Side-chain changes in a minibinder against YdaF

A phenylalanine beside the amino terminus stood out in the site on YdaF, a putative bacterial ribosomal N-acetyltransferase. Hydrophobic side chains of a helical, 67-residue minibinder gathered around its ring.

Target sequence: MFSLEVEKGLELALVHPKFAKAYLRIVTQQRGYLGQWLAWPPHAHSEDFFLTFIKQALHDYADGKSLSCAMLFEGEVVGNISFNTIDHSLKRVEIGYWLSKDYQKKGIVTKSVAKLIELAFTDLDMEKVQISAAEDNQSSRSVCERLGFTLEGIITREENLNGKVVDHAVYGLSRASWLTDHDN

Starting binder sequence: SIPALLRKLQGKDRAATRELIIKYLNLYGEDDREMLEIAQEIRRQSDDPGVKSVAQELIDILERFLA

Computed backbone of the complex, before any changes:
Amino acid sequence: MFSLEVEKGLELALVHPKFAKAYLRIVTQQRGYLGQWLAWPPHAHSEDFFLTFIKQALHDYADGKSLSCAMLFEGEVVGNISFNTIDHSLKRVEIGYWLSKDYQKKGIVTKSVAKLIELAFTDLDMEKVQISAAEDNQSSRSVCERLGFTLEGIITREENLNGKVVDHAVYGLSRASWLTDHDN
Amino acid sequence: SIPALLRKLQGKDRAATRELIIKYLNLYGEDDREMLEIAQEIRRQSDDPGVKSVAQELIDILERFLA
Repeated sequence: MFSLEVEKGLELALVHPKFAKAYLRIVTQQRGYLGQWLAWPPHAHSEDFFLTFIKQALHDYADGKSLSCAMLFEGEVVGNISFNTIDHSLKRVEIGYWLSKDYQKKGIVTKSVAKLIELAFTDLDMEKVQISAAEDNQSSRSVCERLGFTLEGIITREENLNGKVVDHAVYGLSRASWLTDHDN
Repeated sequence: SIPALLRKLQGKDRAATRELIIKYLNLYGEDDREMLEIAQEIRRQSDDPGVKSVAQELIDILERFLA
């Protein structure tokens, strides 16, 4: 299993077809909760949906376009975190994630995002990390605020959540700002 | 197939070789043991020292997880 250790008991594993059953189980049990801020959960009814996602994610990984990981907490798949986009021309990555409702308030997302920020700025030589969240998604916005992102703007009519059009808060973190906060 | 992968690897730098092999292992290895067996077969079939070196790196990683 190809993975990044965030801390003892928390790993980010490169997506693998063996995770598809766990993704389907979580989404089937939590479709309404996850569908609040994600467009795809209402359509994810089969293992093949996740196998198609995983295969495409592995192709995009090998092409240097993205990195998609399962979040493994104490050996269990609890969600997904990714560089949705790796833009080599802009030296910018965009992070997206979702987490099982059962694993909230354990610092899993914040720690996992922090690990991907470190990867972006040290190993991938990126200059900026970006996170875009629906304006009313306070949980996701709070992650950005705790990690020292700057709110760069509210972009209107940014996402269609199955008929509900939402605005997005767009957050940025520069390498220079991150290095200042992590100057040892 | 491994012969097809090896043809795709011709002319690739180390980073691209590593990513293409990891993609192959995740697509076709059902678990860490099968991924290890496939990585060993890639190393055996290739006559390219760069590909053999990357395959060995990945073998070492997978052996750590299986230990």

Besides that residue, Phe2, the target presented Met1, a stretch from Leu14 to Pro17, and a helical face running from Lys55 to Asp63, followed by Gly64. The binder's second helix lay across the site, while its third and fourth helices met the target's amino terminus. All structures and effects on binding described here were computed, and none was measured. Each mutant was compared with the parent sequence, meaning the best design up to that point.

Mutant 1. Lys23Ala ranked better than the starting design. The lysine, on the binder's second helix, had rested against target Leu58, His59 and Ala62 and formed a hydrogen bond to His59. Alanine kept only the contact with Ala62, so the contacts alone did not explain the gain. Possibly the cost of confining a long, charged side chain and stripping away its water outweighed the hydrogen bond, whereas a methyl group fitted easily and favored the helix. The change was carried forward.

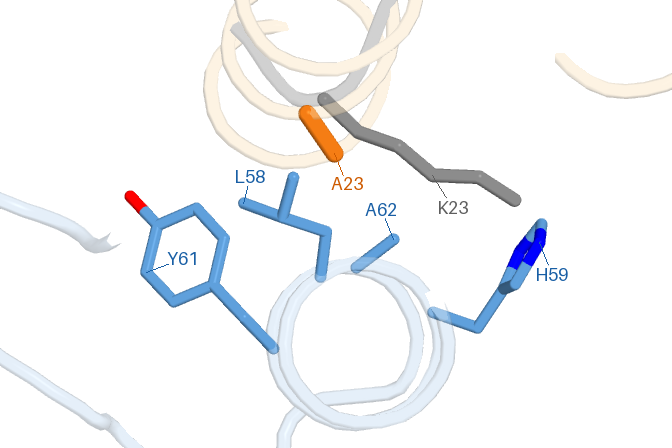
Lys23Ala, with the old side chain in gray, the new one in orange, and target Leu58, His59, Tyr61 and Ala62 in blue. Only one of the repeated predictions is pictured each time, with dashes for its possible hydrogen bonds; a bond that most other predictions lack is treated as absent in the text.

Mutant 2. Glu19Arg improved the ranking. In the parent sequence, this glutamate on the second helix touched only target Tyr61. Arginine lay along Tyr61, Ala62 and Gly64 and made a hydrogen bond to the backbone of Tyr61. Carbonyl groups at the carboxyl end of a helix often lack partners, and a long, positively charged donor probably suited this end of the target helix for that reason. The parent sequence now carried Glu19Arg/Lys23Ala.

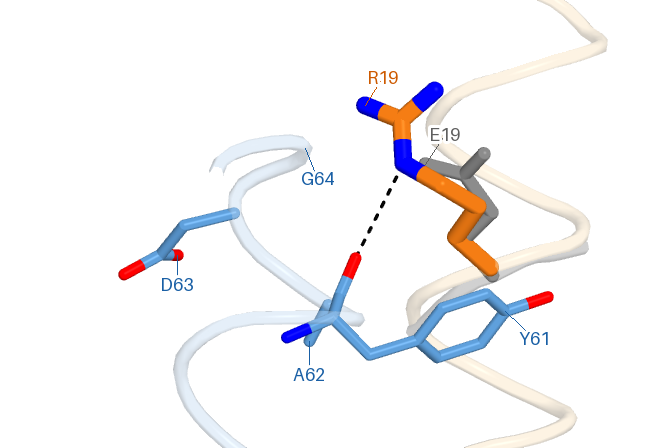
Glu19Arg beside target Tyr61, Ala62, Asp63 and Gly64.

Mutant 3. Gly29Thr ranked about the same as the parent sequence and was not kept. The glycine, in the loop after the binder's second helix, had formed a hydrogen bond to target His16 through its backbone, and threonine did likewise. A main-chain bond can survive a new side chain as long as the loop accommodates it, which seemed to be the case here.

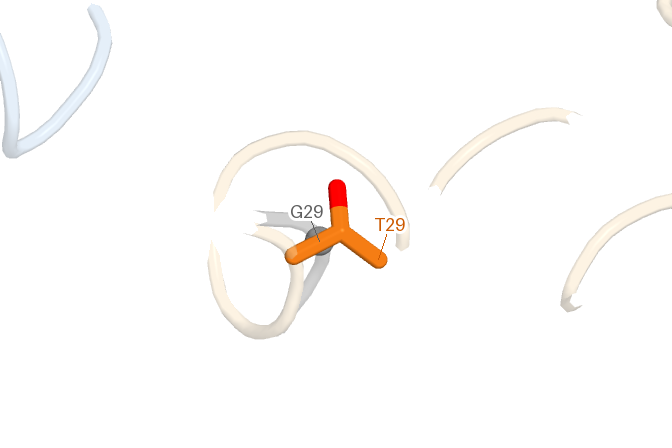
Gly29Thr, with no target residue near enough to be drawn.

Mutant 4. Met35Ala left the ranking essentially unchanged, and methionine was retained. From the third helix, the methionine had reached target Phe2, whereas alanine made no lasting contact with the target. Elsewhere, binder Ala23 gained a contact with target Leu58, and binder Asn26 lost a hydrogen bond to the backbone of target Leu14. Either these shifts offset one another or the lost interactions had contributed little.

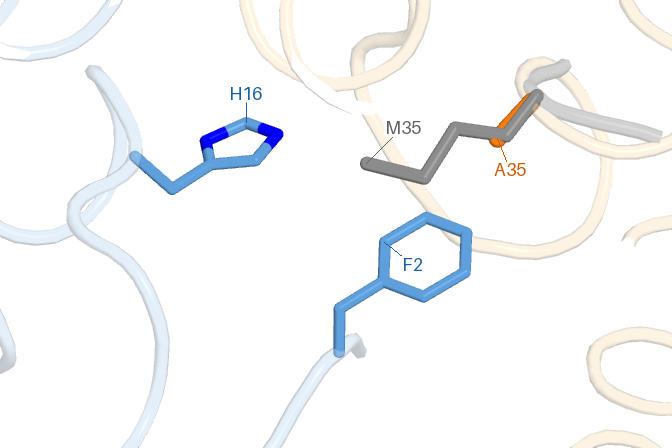
Met35Ala with target Phe2 and His16.

Mutant 5. With Leu20Met, the design ranked roughly level with the parent sequence, which stayed as it was. Leucine and methionine both leaned on target Ala62 from the second helix. An alanine offers only a small nonpolar surface, and the longer, more flexible side chain apparently found nothing further to cover.

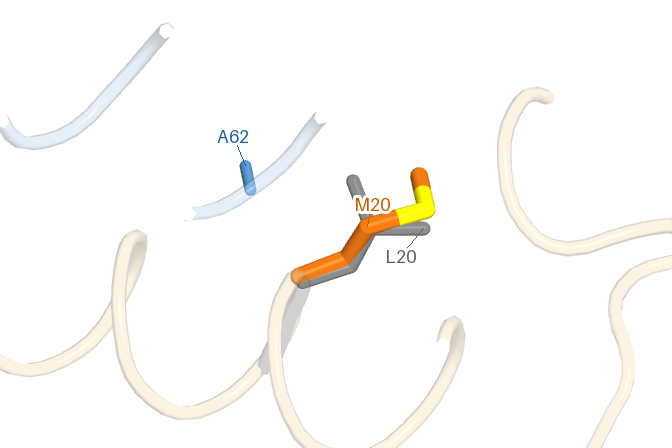
Leu20Met next to target Ala62.

Mutant 6. Leu58Phe, in the binder's fourth helix, ranked worse and was set aside. Both side chains contacted target Phe2, so no lost partner accounted for the decline. Although aromatic rings can pair favorably, they need room and a suitable angle, and the broad, rigid ring may have fitted this space less well than leucine.

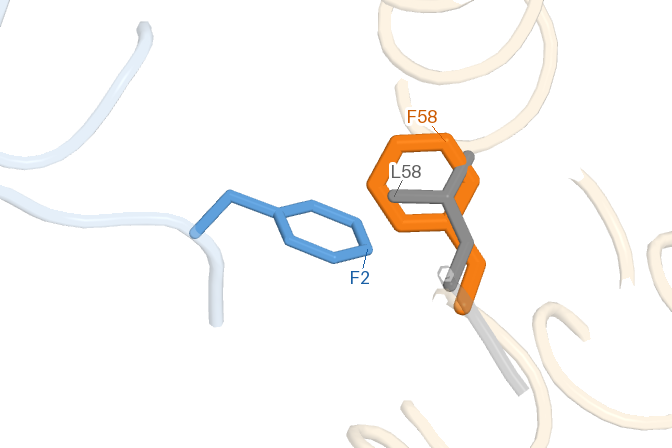
The binder change Leu58Phe beside target Phe2.

Mutant 7. Asn26Lys also ranked worse than the parent sequence. The asparagine, on the second helix, had made hydrogen bonds to the backbone of target Leu14 and Val15 while lying against target His16 and Leu58. Lysine kept all of these except the bond to Val15 and added packing against target Phe2 and Leu14, but binder Met35 lost touch with Phe2. A short amide can both donate and accept hydrogen bonds, and it probably matched this stretch of backbone better than a charged group that can only donate. Asparagine stayed.

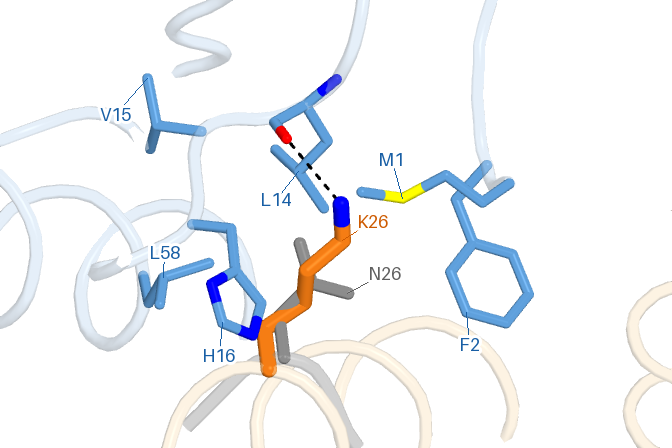
Asn26Lys among target Met1, Phe2, Leu14, Val15, His16 and Leu58.

Mutant 8. Arg19Ile ranked far worse and was discarded. Arginine had bonded to the backbone of target Tyr61 and extended over Ala62 and Gly64. The mutant could not be placed reliably on the target, so its contacts were unknown. Isoleucine is short, branched near the backbone and without a side-chain donor. Together with the lower rank of glutamate, the result suggested that this position benefited from reach and hydrogen-bond donation, perhaps helped by positive charge.

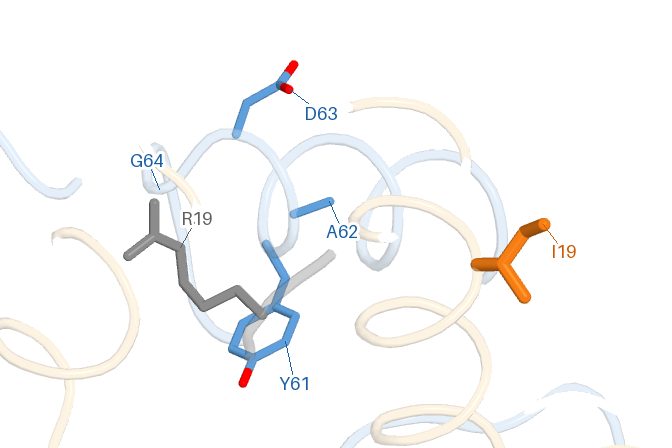
Arg19Ile, superimposed on the pose of the parent sequence, with target Tyr61, Ala62, Asp63 and Gly64.

Mutant 9. Glu30Ser made no appreciable difference to the ranking and was not adopted. The glutamate, in the binder loop after the second helix, had only grazed target His16, and serine brushed His16 and Lys18 just as lightly. At the rim of the interface, neither the length nor the charge of the glutamate appeared to matter much.

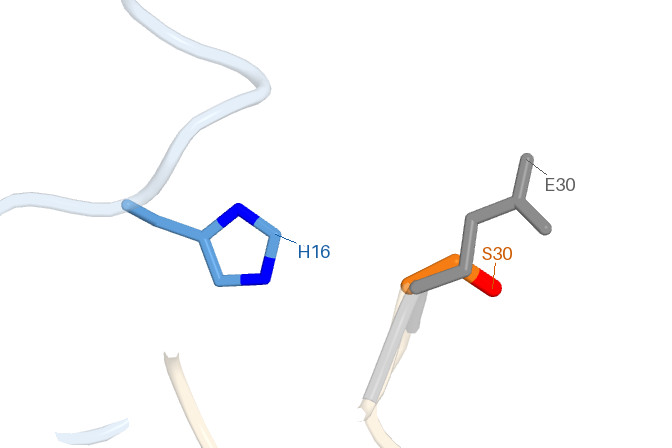
Glu30Ser near target His16.

Mutant 10. Leu62Ile ranked on a par with the parent sequence, so leucine remained. Either isomer met target Phe2 from the binder's fourth helix. Moving the branch point preserved the size and nonpolar character of the side chain, which was presumably enough for this contact.

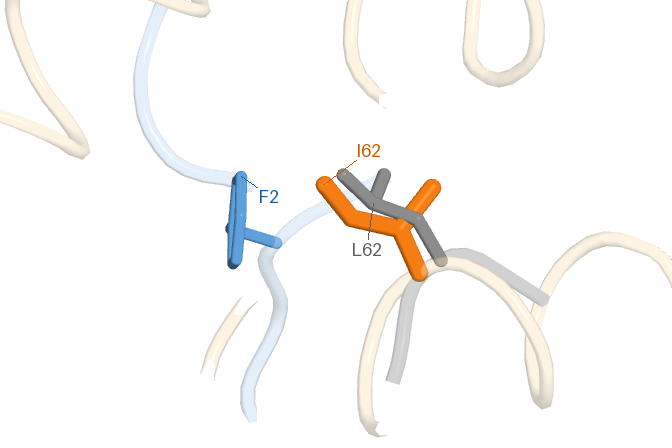
Leu62Ile alongside target Phe2.

Mutant 11. The ranking worsened with Asn26Tyr, and the change was dropped. Tyrosine gave up the asparagine's hydrogen bonds to the backbone of target Leu14 and Val15, bonded instead to the backbone of Phe2, and spread over target Phe2, Leu14, Val15, His16 and Leu58. Binder Leu27 and Ile61 gained contacts with target His59 and Phe2, respectively. However, binder Leu25 parted from Phe2, and the hydrogen bonds from binder Gly29 to target His16 and from binder Asp32 to target Met1 disappeared. The bulky ring seemed to have won its packing by disturbing the polar interactions around it.

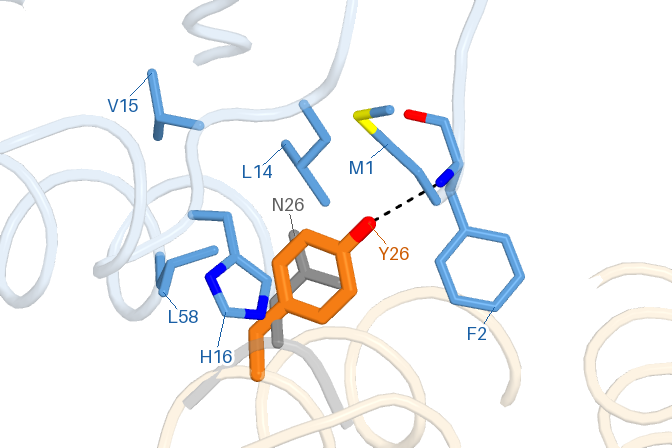
Asn26Tyr with target Met1, Phe2, Leu14, Val15, His16 and Leu58.

Mutant 12. Phe65Trp ranked neither clearly better nor clearly worse and was not carried forward. Near the end of the fourth helix, tryptophan covered target Met1 and Phe2 as phenylalanine had, while binder Met35 and Leu62 lost their contacts with Phe2. The larger ring may simply have taken over surface from its neighbors, with no net benefit.

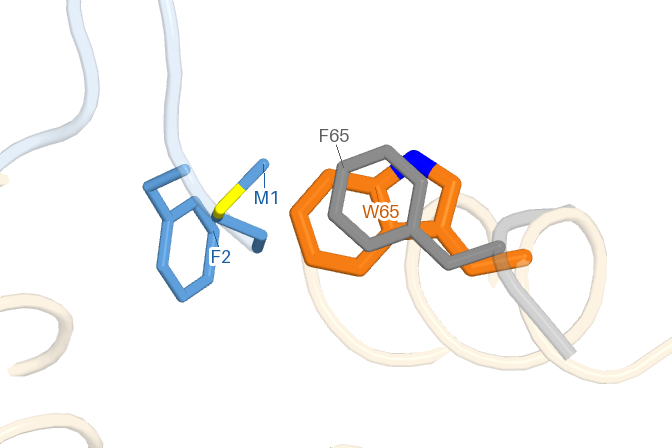
Phe65Trp beside target Met1 and Phe2.

Mutant 13. Phe65Met likewise held about the same rank, leaving the parent sequence in place. Methionine preserved the contacts with target Met1 and Phe2. That a flexible chain served as well as a ring implied that aromatic stacking was not important at this position.

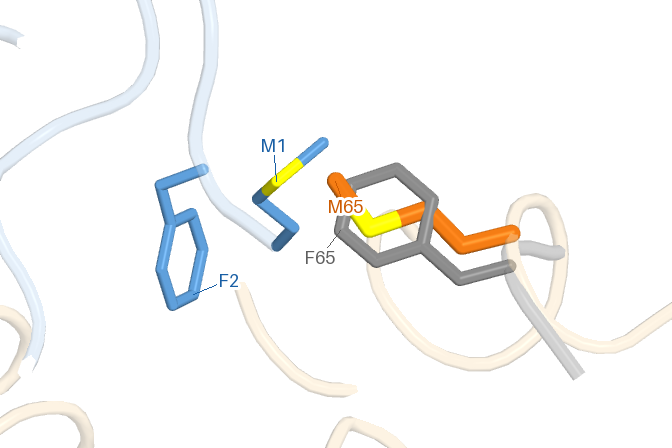
Phe65Met with target Met1 and Phe2.

Mutant 14. Ile22Gly ranked worse, and isoleucine was kept. From the second helix, isoleucine had bridged target Phe2 and Tyr61, whereas glycine made only glancing contact with Phe2 and Leu14. A new contact between binder Ile61 and Phe2 did not make up the difference. Removing the side chain probably left a gap between the target's aromatic rings, and the flexibility of glycine may also have loosened the helix.

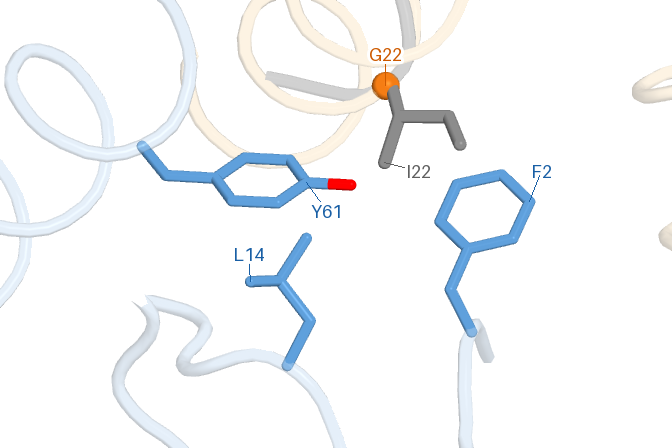
Ile22Gly among target Phe2, Leu14 and Tyr61.

Mutant 15. Phe65Val scarcely moved the ranking and was not retained. Where phenylalanine had covered target Met1 and Phe2, valine only skimmed Met1. Binder Asp32 gained packing against Met1 and binder Ile61 against Phe2, while binder Asn26 lost its bond to the backbone of target Leu14. Nearby residues may have compensated, although the similar ranks of tryptophan, methionine and valine also suggested that little depended on side-chain size here.

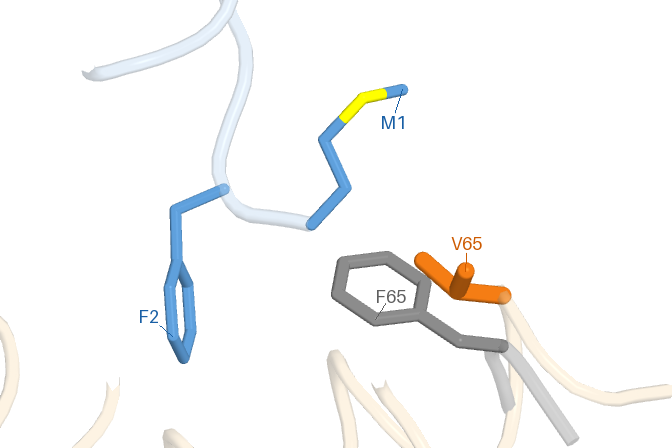
Phe65Val near target Met1 and Phe2.

The best design overall was Glu19Arg/Lys23Ala. It ranked far better than the starting design, and its interface was predicted with confidence.

Final binder sequence: SIPALLRKLQGKDRAATRRLIIAYLNLYGEDDREMLEIAQEIRRQSDDPGVKSVAQELIDILERFLA

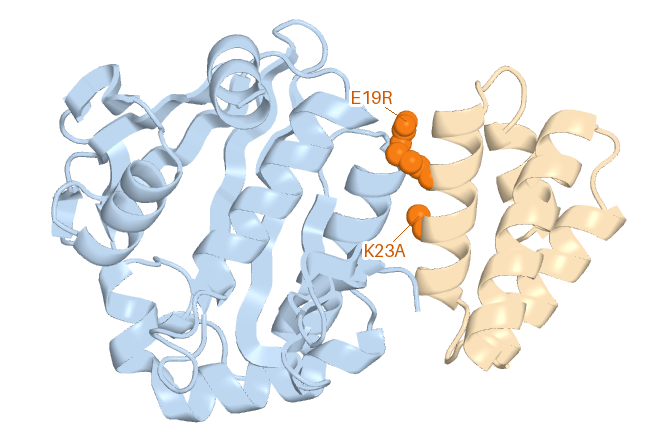
The whole final complex, with the target in pale blue, the binder in pale orange, and the changed side chains of Glu19Arg/Lys23Ala as orange spheres.

The predictions favored a binder whose second helix carried the interface. They preferred arginine at position 19, reaching the backbone of target Tyr61, and a small alanine at 23, facing target Ala62. At position 22 they favored a hydrophobic side chain such as isoleucine between target Phe2 and Tyr61, and at 26 the compact amide of asparagine against the backbone of target Leu14 and Val15. On the fourth helix, an aliphatic leucine at binder position 58 suited target Phe2. Binder positions 20, 29, 30, 35, 62 and 65 tolerated the replacements tried but gained nothing from them. For predicted binding, the residues to avoid were glutamate and especially isoleucine at 19, glycine at 22, lysine at 23, lysine or tyrosine at 26, and phenylalanine at 58.